Client: The target is the histidine phosphotransferase ChpT C-terminal domain-containing protein from Rhodospirillales.

Target sequence: MVDQPENALDIRFAELLCARLCHDMAGAVGAAAAGAELLEDGFDAETAKMVSDSAGGAVARLKLFRAAFGPAGPEQSTQTVRDLCASYLDAAAASGGGKLVLGWTCGRDRLDGEAARLVLNLVLLARDALPRGGTVDVTIDAASRLDRAGVSVEFRGQGARLDDQTMRCLSEQSLPDGPREAQAWLTGKLVRKIGARTEVVTGENHGRIST

Starting minibinder: SNDFESEVPGVTVIVRGGRVRARVRDDDYDEVFEGGFNYEEDSDDSDRELIELAERLIEEVEADPKINAYNRLALVFALKRVIKRARARIAARQ

Computed backbone of the complex, before any changes:
Amino acid sequence: MVDQPENALDIRFAELLCARLCHDMAGAVGAAAAGAELLEDGFDAETAKMVSDSAGGAVARLKLFRAAFGPAGPEQSTQTVRDLCASYLDAAAASGGGKLVLGWTCGRDRLDGEAARLVLNLVLLARDALPRGGTVDVTIDAASRLDRAGVSVEFRGQGARLDDQTMRCLSEQSLPDGPREAQAWLTGKLVRKIGARTEVVTGENHGRIST
Amino acid sequence: SNDFESEVPGVTVIVRGGRVRARVRDDDYDEVFEGGFNYEEDSDDSDRELIELAERLIEEVEADPKINAYNRLALVFALKRVIKRARARIAARQ
């Protein structure tokens, strides 16, 4: 009989989230480091600007992942959460794959920590669904309701796709096998923690995740 | 000597023994780019040859659509270091 002890599953999940974080950070950090090495051989303003831009991209990614993967923080303004999303999407677009445009419709001035964390995780799923760029539209209702967080994300772009295994992990129907699936699994856990449900609607070059 | 190494996440450039290797890999071990060249290390023109061939490799890297923007930038930065160091050696001999 083959067992998967619960400690092994927790460790695997932590490893996968760590891999997702490291993968997302590596490019911007590497470019900044390589550019800094070049500057040691002689300053030039063009290289210095590219280093600064790369470091800024790494910072934007780190801020989003710290807030999305870390423990829920205190209540904060919706503008702060929007700014984290926008900065992340700009950083993601700078690494290639196409432009990402954020739309934001929010009926609340403040978000508690769990709602904010959920928004950030939904934006990560939308970004992963847009390999060639496109639009990410976040909608936050004026209030949550019984079994609804009142938060949704819609993504639209050429080649937009949320694959079946990701959707199964998001609905907690399958264990994750890779880093992106682990982030979807985390999102499903966050939705359940709030007492909400997930609804996914997909079509050609678009999709919507509603909580 | 002309020995040189730059390694950052996903990107490696090594100059050793009259050979330059440039490589980009992602975290899934997919090799996105591998390039390089040999040059005559013991000739009076070795630094000029190294510069010329590294410039050609930069052109190849900048034209490759498979390399993402950050990895391309890191690779180009490392190759520019090879060029700068070779130019400094030429200048030191004058």

Consultant: All structures and outcomes here are computed predictions, untested by experiment.

Client: What does Pro9Phe/Lys84Arg do to the binder?

Consultant: It outperforms the starting design in silico and becomes the reference. In a binder loop, Phe9 extends proline's contact with target Ala26 to Val29 and Gly30. On the binder's second helix, Arg84 keeps lysine's contacts, adding a hydrogen bond to the target's Leu38 backbone and a salt bridge to its Asp44. Either gain could outweigh the contacts lost with target Glu37 and His23.

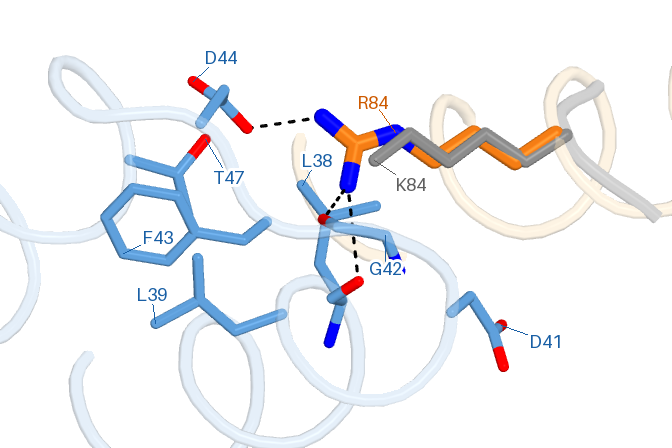
Lys84Arg near target Leu38, Gly42 and Asp44, with the old side chain gray, the new one orange and target residues blue. In every panel, a dashed line is a polar contact in that particular model; the description keeps to bonds found in a majority of the models.

Client: How about Asp27Gln/Arg81Phe?

Consultant: That underperforms badly in silico, with no reliable binding pose. Binder Asp27 only grazes target His23, whereas Arg81 forms salt bridges with target Glu37 and Asp41. Phenylalanine cannot pair with those acids, making it the likelier cause.

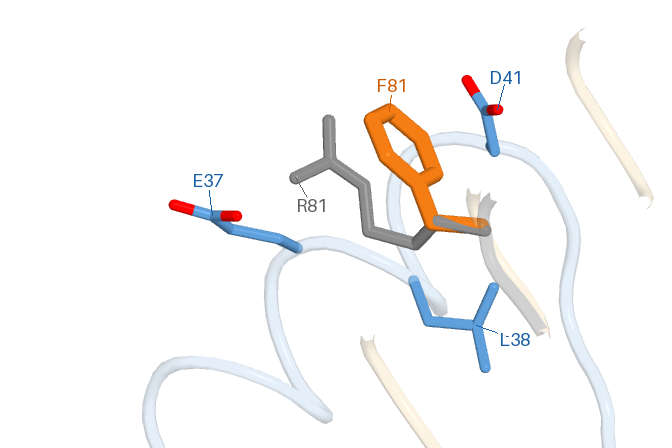
Arg81Phe beside target Glu37, Leu38 and Asp41.

Client: And Phe77His/Arg85Leu?

Consultant: In silico it underperforms by a wide margin and cannot be placed with confidence. Binder Phe77 lies against target Ala34, Gly35, Leu38, Thr47 and Met50, a largely nonpolar patch that probably suits histidine less. Leu85 also gives up arginine's salt bridge to target Asp41.

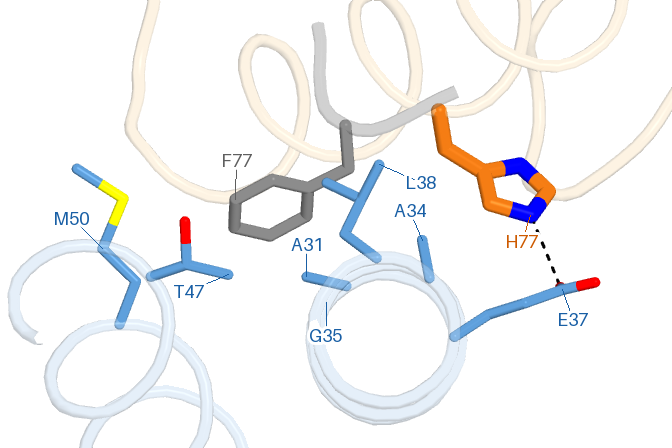
Phe77His among target Ala34, Gly35, Leu38 and Met50.

Client: What happens with Arg84His/Arg85Tyr?

Consultant: The pair falls far behind, underperforming in silico. Binder His84 still touches target Asp41 but loses the backbone hydrogen bonds and the Asp44 salt bridge. Tyr85 hydrogen-bonds to target Asp41 in place of a salt bridge. This acidic region seems to prefer long, positive side chains.

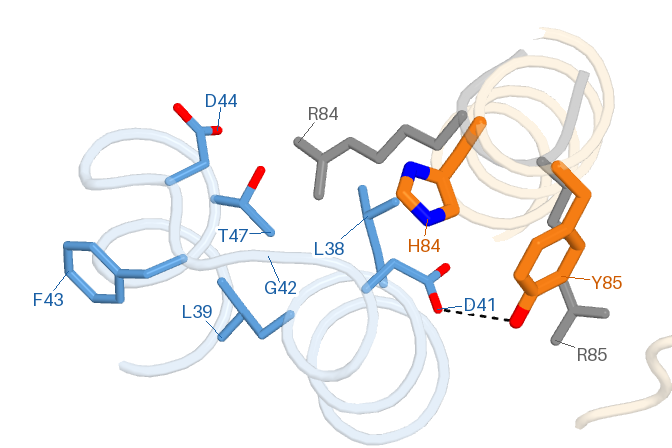
Arg84His/Arg85Tyr near target Asp41, Gly42 and Asp44.

Client: What about Ala69Val/Arg81Met?

Consultant: It underperforms the reference in silico. Binder Val69 still touches target Ser95 but loses their backbone hydrogen bond. Met81 preserves the packing against target Glu37 and Leu38 without the salt bridges, so contact alone may not be enough.

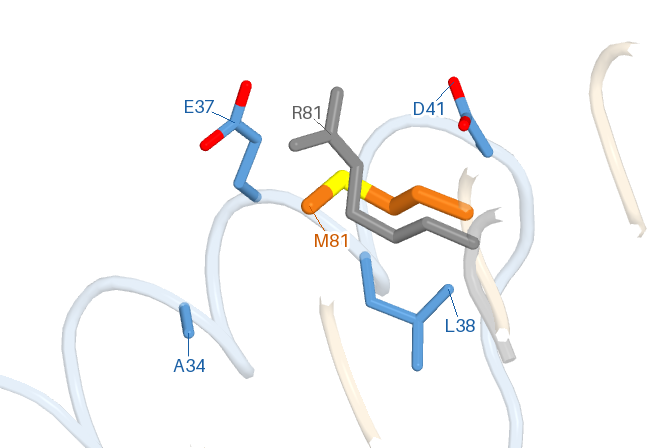
Arg81Met beside target Glu37, Leu38 and Asp41.

Client: How does Phe9Leu/Leu73Gln fare?

Consultant: It roughly ties in silico, so the reference stays. Binder Leu9 keeps target Ala26 and Val29 but misses Gly30. Gln73 packs against target Ala31 and Met50 as leucine does, adding a hydrogen bond to Ser54. Both may be neutral, or they may cancel.

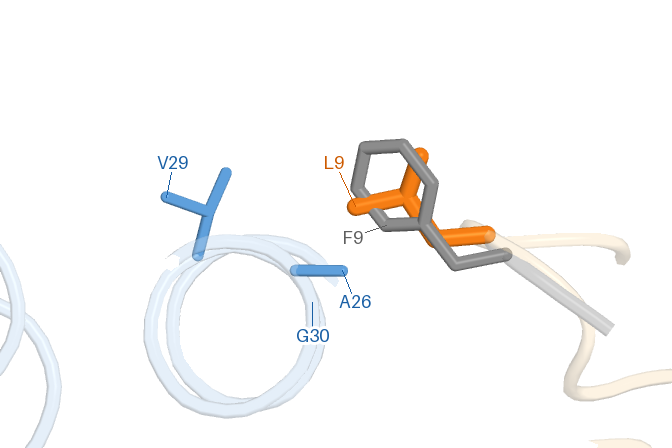
Phe9Leu against target Ala26, Val29 and Gly30.

Client: And Ala69Gly/Ala78Met?

Consultant: This step outperforms the reference in silico and replaces it. Binder Gly69 loses its packing on target Ser95 but keeps the backbone hydrogen bond. Met78 reaches target Ala34, where alanine makes no lasting contact, and binder Phe77 now touches target Ala31 too. Fuller nonpolar coverage is a plausible reason.

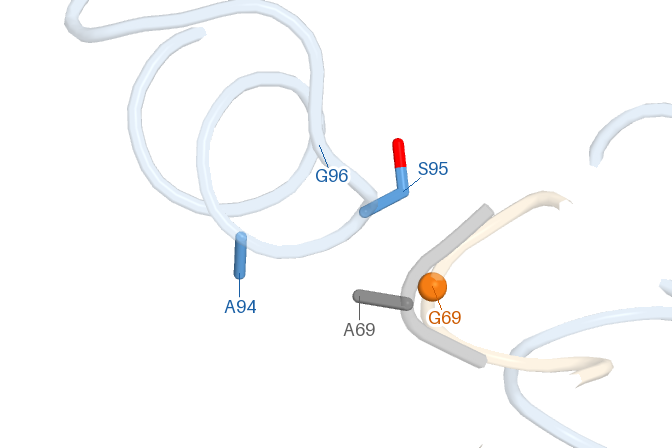
Ala69Gly near target Ala94, Ser95 and Gly96.

Client: What comes of Phe9Met/Arg85Asn?

Consultant: It underperforms heavily in silico. Binder Met9 loses target Val29, and the short, neutral Asn85 only brushes target Asp41, with no salt bridge. Binder Phe77 also slips off target Ala31. Either substitution could be responsible.

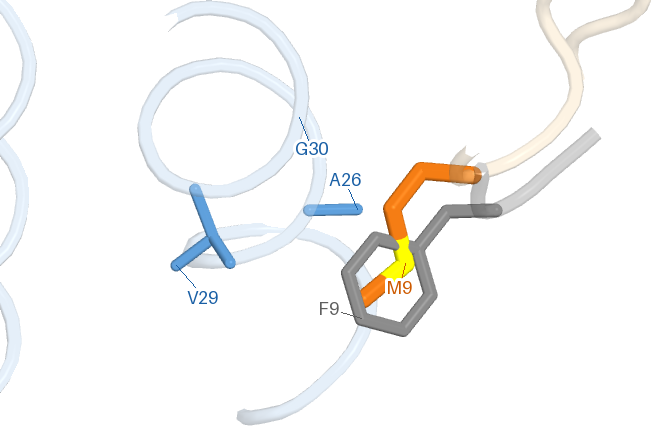
Phe9Met against target Ala26, Val29 and Gly30.

Client: Suppose we take Tyr70Leu/Ala74His/Phe77Tyr/Arg81Leu?

Consultant: That underperforms severely in silico, leaving no trustworthy pose. Binder Tyr70 normally covers target Gly27, Ala28, Ala31, Ser54 and Ser95, which leucine may not span. His74 puts bulk where alanine skims the target helix, Tyr77 brings a hydroxyl to a nonpolar patch, and Leu81 removes a charge. Their effects cannot be separated.

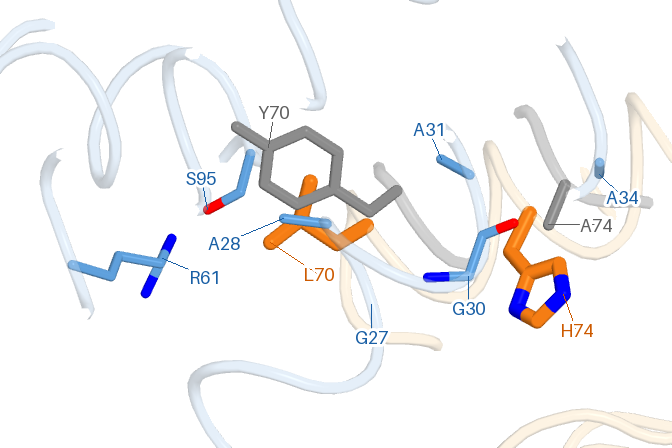
Tyr70Leu/Ala74His near target Gly27, Ala31, Ala34 and Ser95.

Client: What about Phe9Leu/Leu73Pro?

Consultant: The variant underperforms sharply in silico. Binder Leu9 makes the same contacts as in the earlier tie, which points toward Pro73. Proline hardly reaches target Ala31 and Met50 and, lacking a backbone NH, may distort the binder's helix.

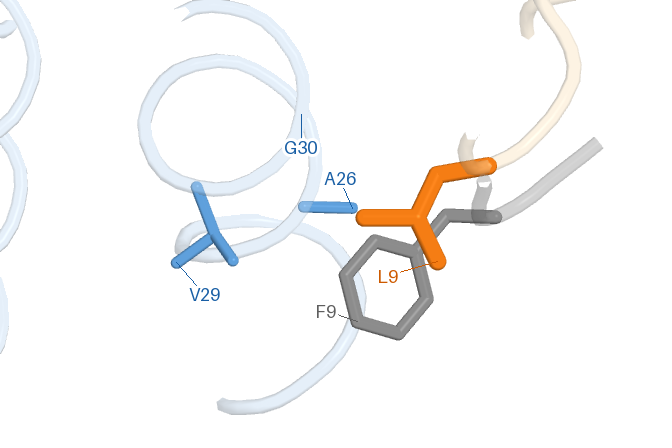
Phe9Leu beside target Ala26, Val29 and Gly30.

Client: And Asn68Met/Leu73Glu/Phe77Lys/Arg81Phe?

Consultant: In silico it greatly underperforms, with no dependable pose. Binder Glu73 and Lys77 put charges where nonpolar side chains meet target Ala31 and Met50, probably a costly burial. Phe81 forfeits the salt bridges, and Met68 alters a loop contact with target Ser95.

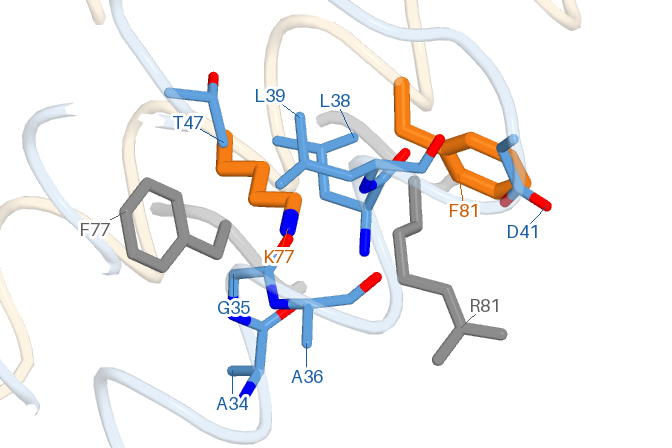
Phe77Lys/Arg81Phe, laid onto the earlier design's pose, near target Ala34, Leu38 and Asp41.

Client: How does Val8Pro/Tyr29Ser/Ala74Gly/Arg85Asn do?

Consultant: It underperforms in silico by a large margin. Binder Pro8 still meets target Gly30, but Ser29 loses tyrosine's contact with target His23, and Asn85 again lacks the salt bridge to target Asp41. Pro8 and Gly74 might also destabilize their strand and helix.

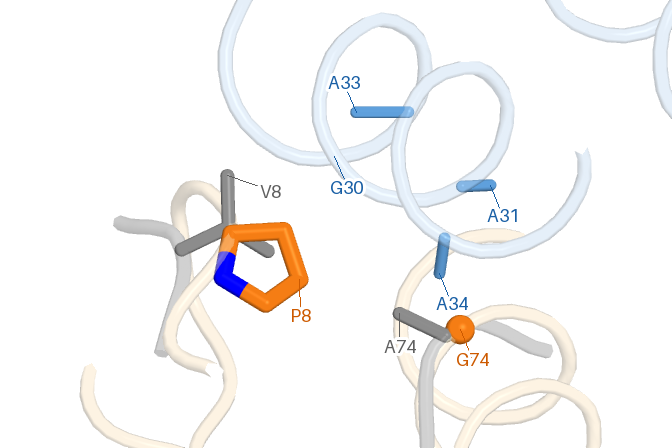
Val8Pro/Ala74Gly facing target Gly30, Ala31 and Ala34.

Client: What does Ala74Val/Arg84Glu give?

Consultant: A large drop: it underperforms in silico. Binder Glu84 puts negative charge near target Asp41 and Asp44, losing arginine's hydrogen bonds and salt bridge. Val74 gains packing on target Gly30 and Ala31 but may wedge the helices apart, since binder Leu73 and Met78 lose target Met50 and Ala34, respectively.

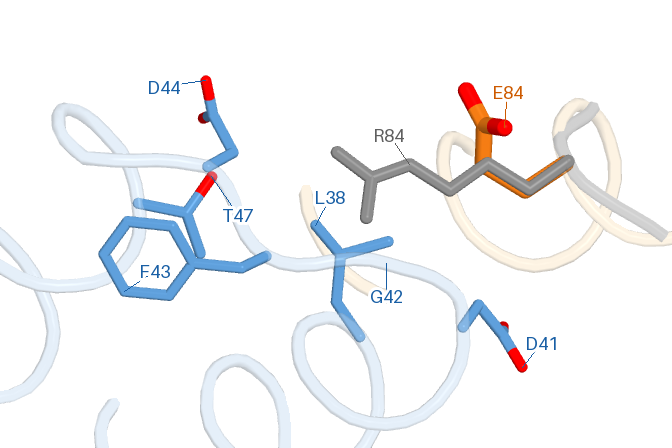
Arg84Glu near target Leu38, Asp41 and Asp44.

Client: And Val32Glu/Gly69Asn/Ile83Lys/Ala88Met?

Consultant: This set outperforms the reference in silico and is carried forward. Binder Asn69 keeps the backbone hydrogen bond with target Ser95, restores packing there and adds a hydrogen bond to the target's Ala94 backbone. Met88 just brushes target Asp41, while Glu32 and Lys83 make no lasting target contact. Asn69 is the most visible explanation, but no variant isolates it.

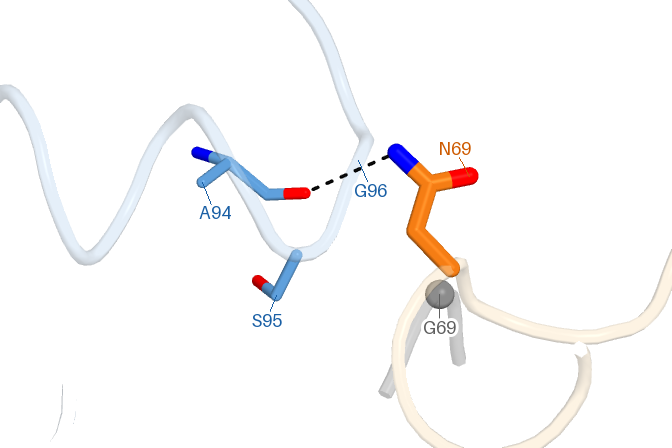
Gly69Asn beside target Ala94, Ser95 and Gly96.

Client: What about Asn68Gly/Met78Asp?

Consultant: The pair underperforms drastically in silico. Binder residue 68 only grazes target Ser95 either way. Asp78 trades packing on target Ala34 for a position near the like-charged Glu37, so repulsion is a reasonable suspect. Contacts with target Gly30 and Met50 also go.

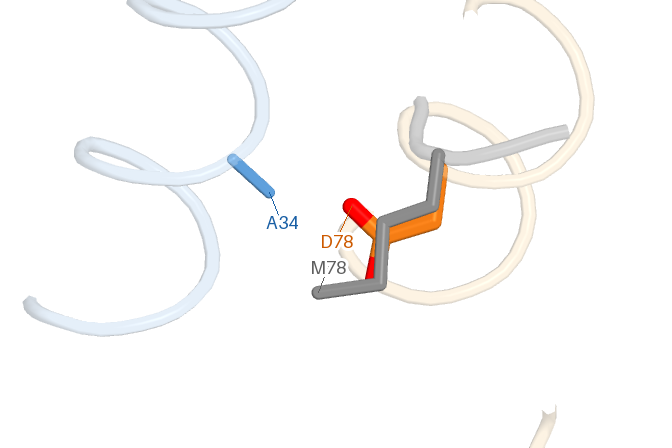
Met78Asp beside target Ala34.

Client: How does Tyr70Asn/Leu73Met compare?

Consultant: In silico, it underperforms. Binder Met73 retains leucine's contacts. Asn70 hydrogen-bonds to target Ser95 but no longer reaches Ala31 or Ser54, suggesting that a polar bond does not replace the ring's broad coverage.

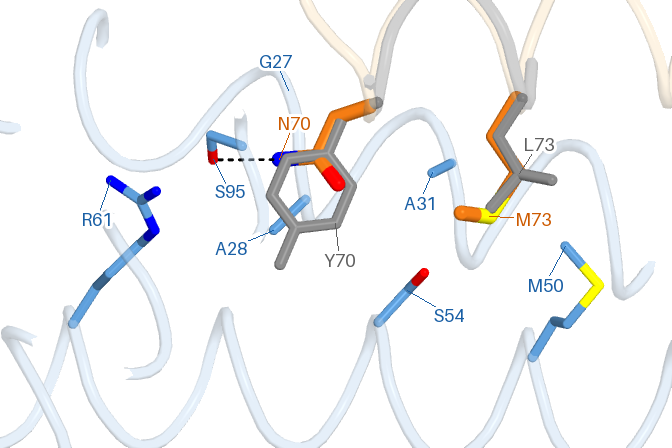
Tyr70Asn/Leu73Met near target Ala31, Met50, Ser54 and Ser95.

Client: And Asn68Asp/Met78Ile/Lys80Arg/Arg84Met?

Consultant: That step underperforms steeply in silico. Binder Ile78 and Arg80 keep their contacts with target Ala34 and Leu38, respectively, and Asp68 packs on target Ser95. Met84 retains only target Asp41, so losing arginine's hydrogen bonds and salt bridge probably matters most.

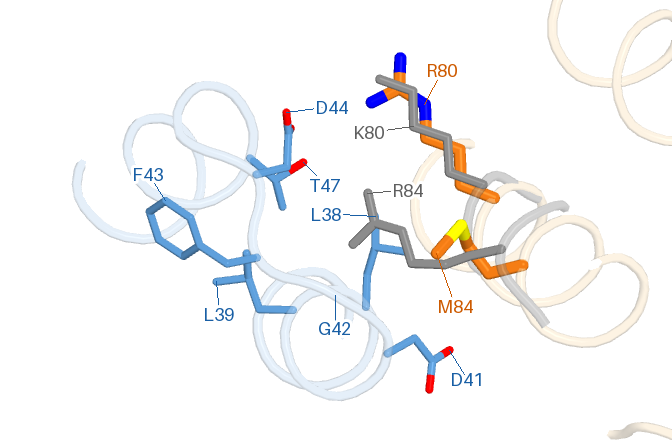
Arg84Met/Lys80Arg near target Leu38, Asp41, Gly42 and Asp44.

Client: What happens with Tyr70Asp/Phe77Tyr/Arg81Leu/Arg84Leu?

Consultant: It underperforms by far in silico, and no convincing pose emerges. Binder Asp70 swaps a broad ring for a small charge, Tyr77 adds polarity, and the leucines cannot pair with target Glu37, Asp41 or Asp44. Any of these could contribute.

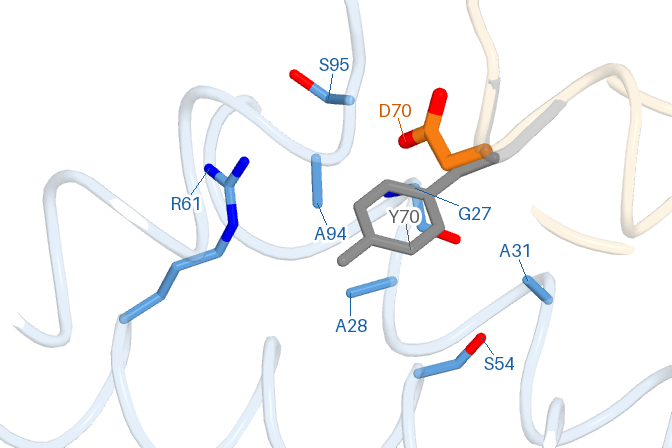
Tyr70Asp, laid onto the earlier design's pose, near target Gly27, Ala31, Ser54 and Ser95.

Client: Which design comes out best overall?

Consultant: The one carrying Pro9Phe/Val32Glu/Ala69Asn/Ala78Met/Ile83Lys/Lys84Arg/Ala88Met relative to the start. It far outperforms the starting design in silico, with a confidently predicted interface.

Final sequence: SNDFESEVFGVTVIVRGGRVRARVRDDDYDEEFEGGFNYEEDSDDSDRELIELAERLIEEVEADPKINNYNRLALVFMLKRVKRRARMRIAARQ

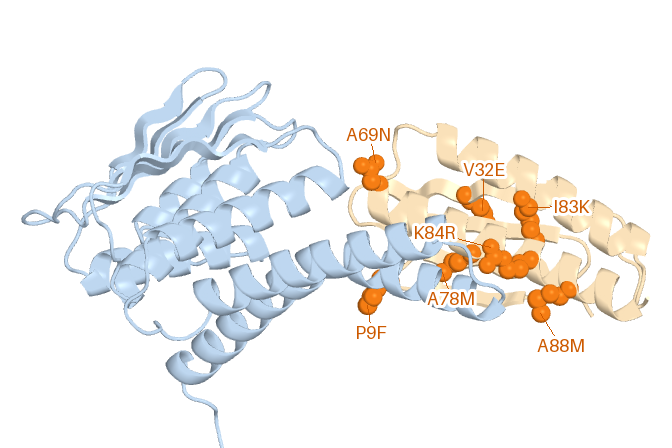
The final complex, target pale blue and binder pale orange, with side chains that differ from the start as orange spheres.

Client: So what does this target want from a binder?

Consultant: The predictions favor broad packing over the target's alanine- and glycine-rich helix, whose small side chains leave room for rings. Binder Tyr70 and Phe77 supply that, supported by Leu73 and Met78. Position 73 appears to tolerate glutamine, and loop position 9 suits phenylalanine or perhaps leucine.

They also favor arginines at binder positions 81, 84 and 85, facing target Glu37, Asp41 and Asp44, with Arg84 also bonding to the target's backbone. At the helix's other end, they favor Asn69, which hydrogen-bonds to the backbone of target Ala94 and Ser95.

They disfavor removing those arginines, placing acids at binder positions 78 or 84, shrinking Tyr70, making position 77 more polar, or putting proline at 73. Because the substitutions always come in groups, each single-position preference remains an inference.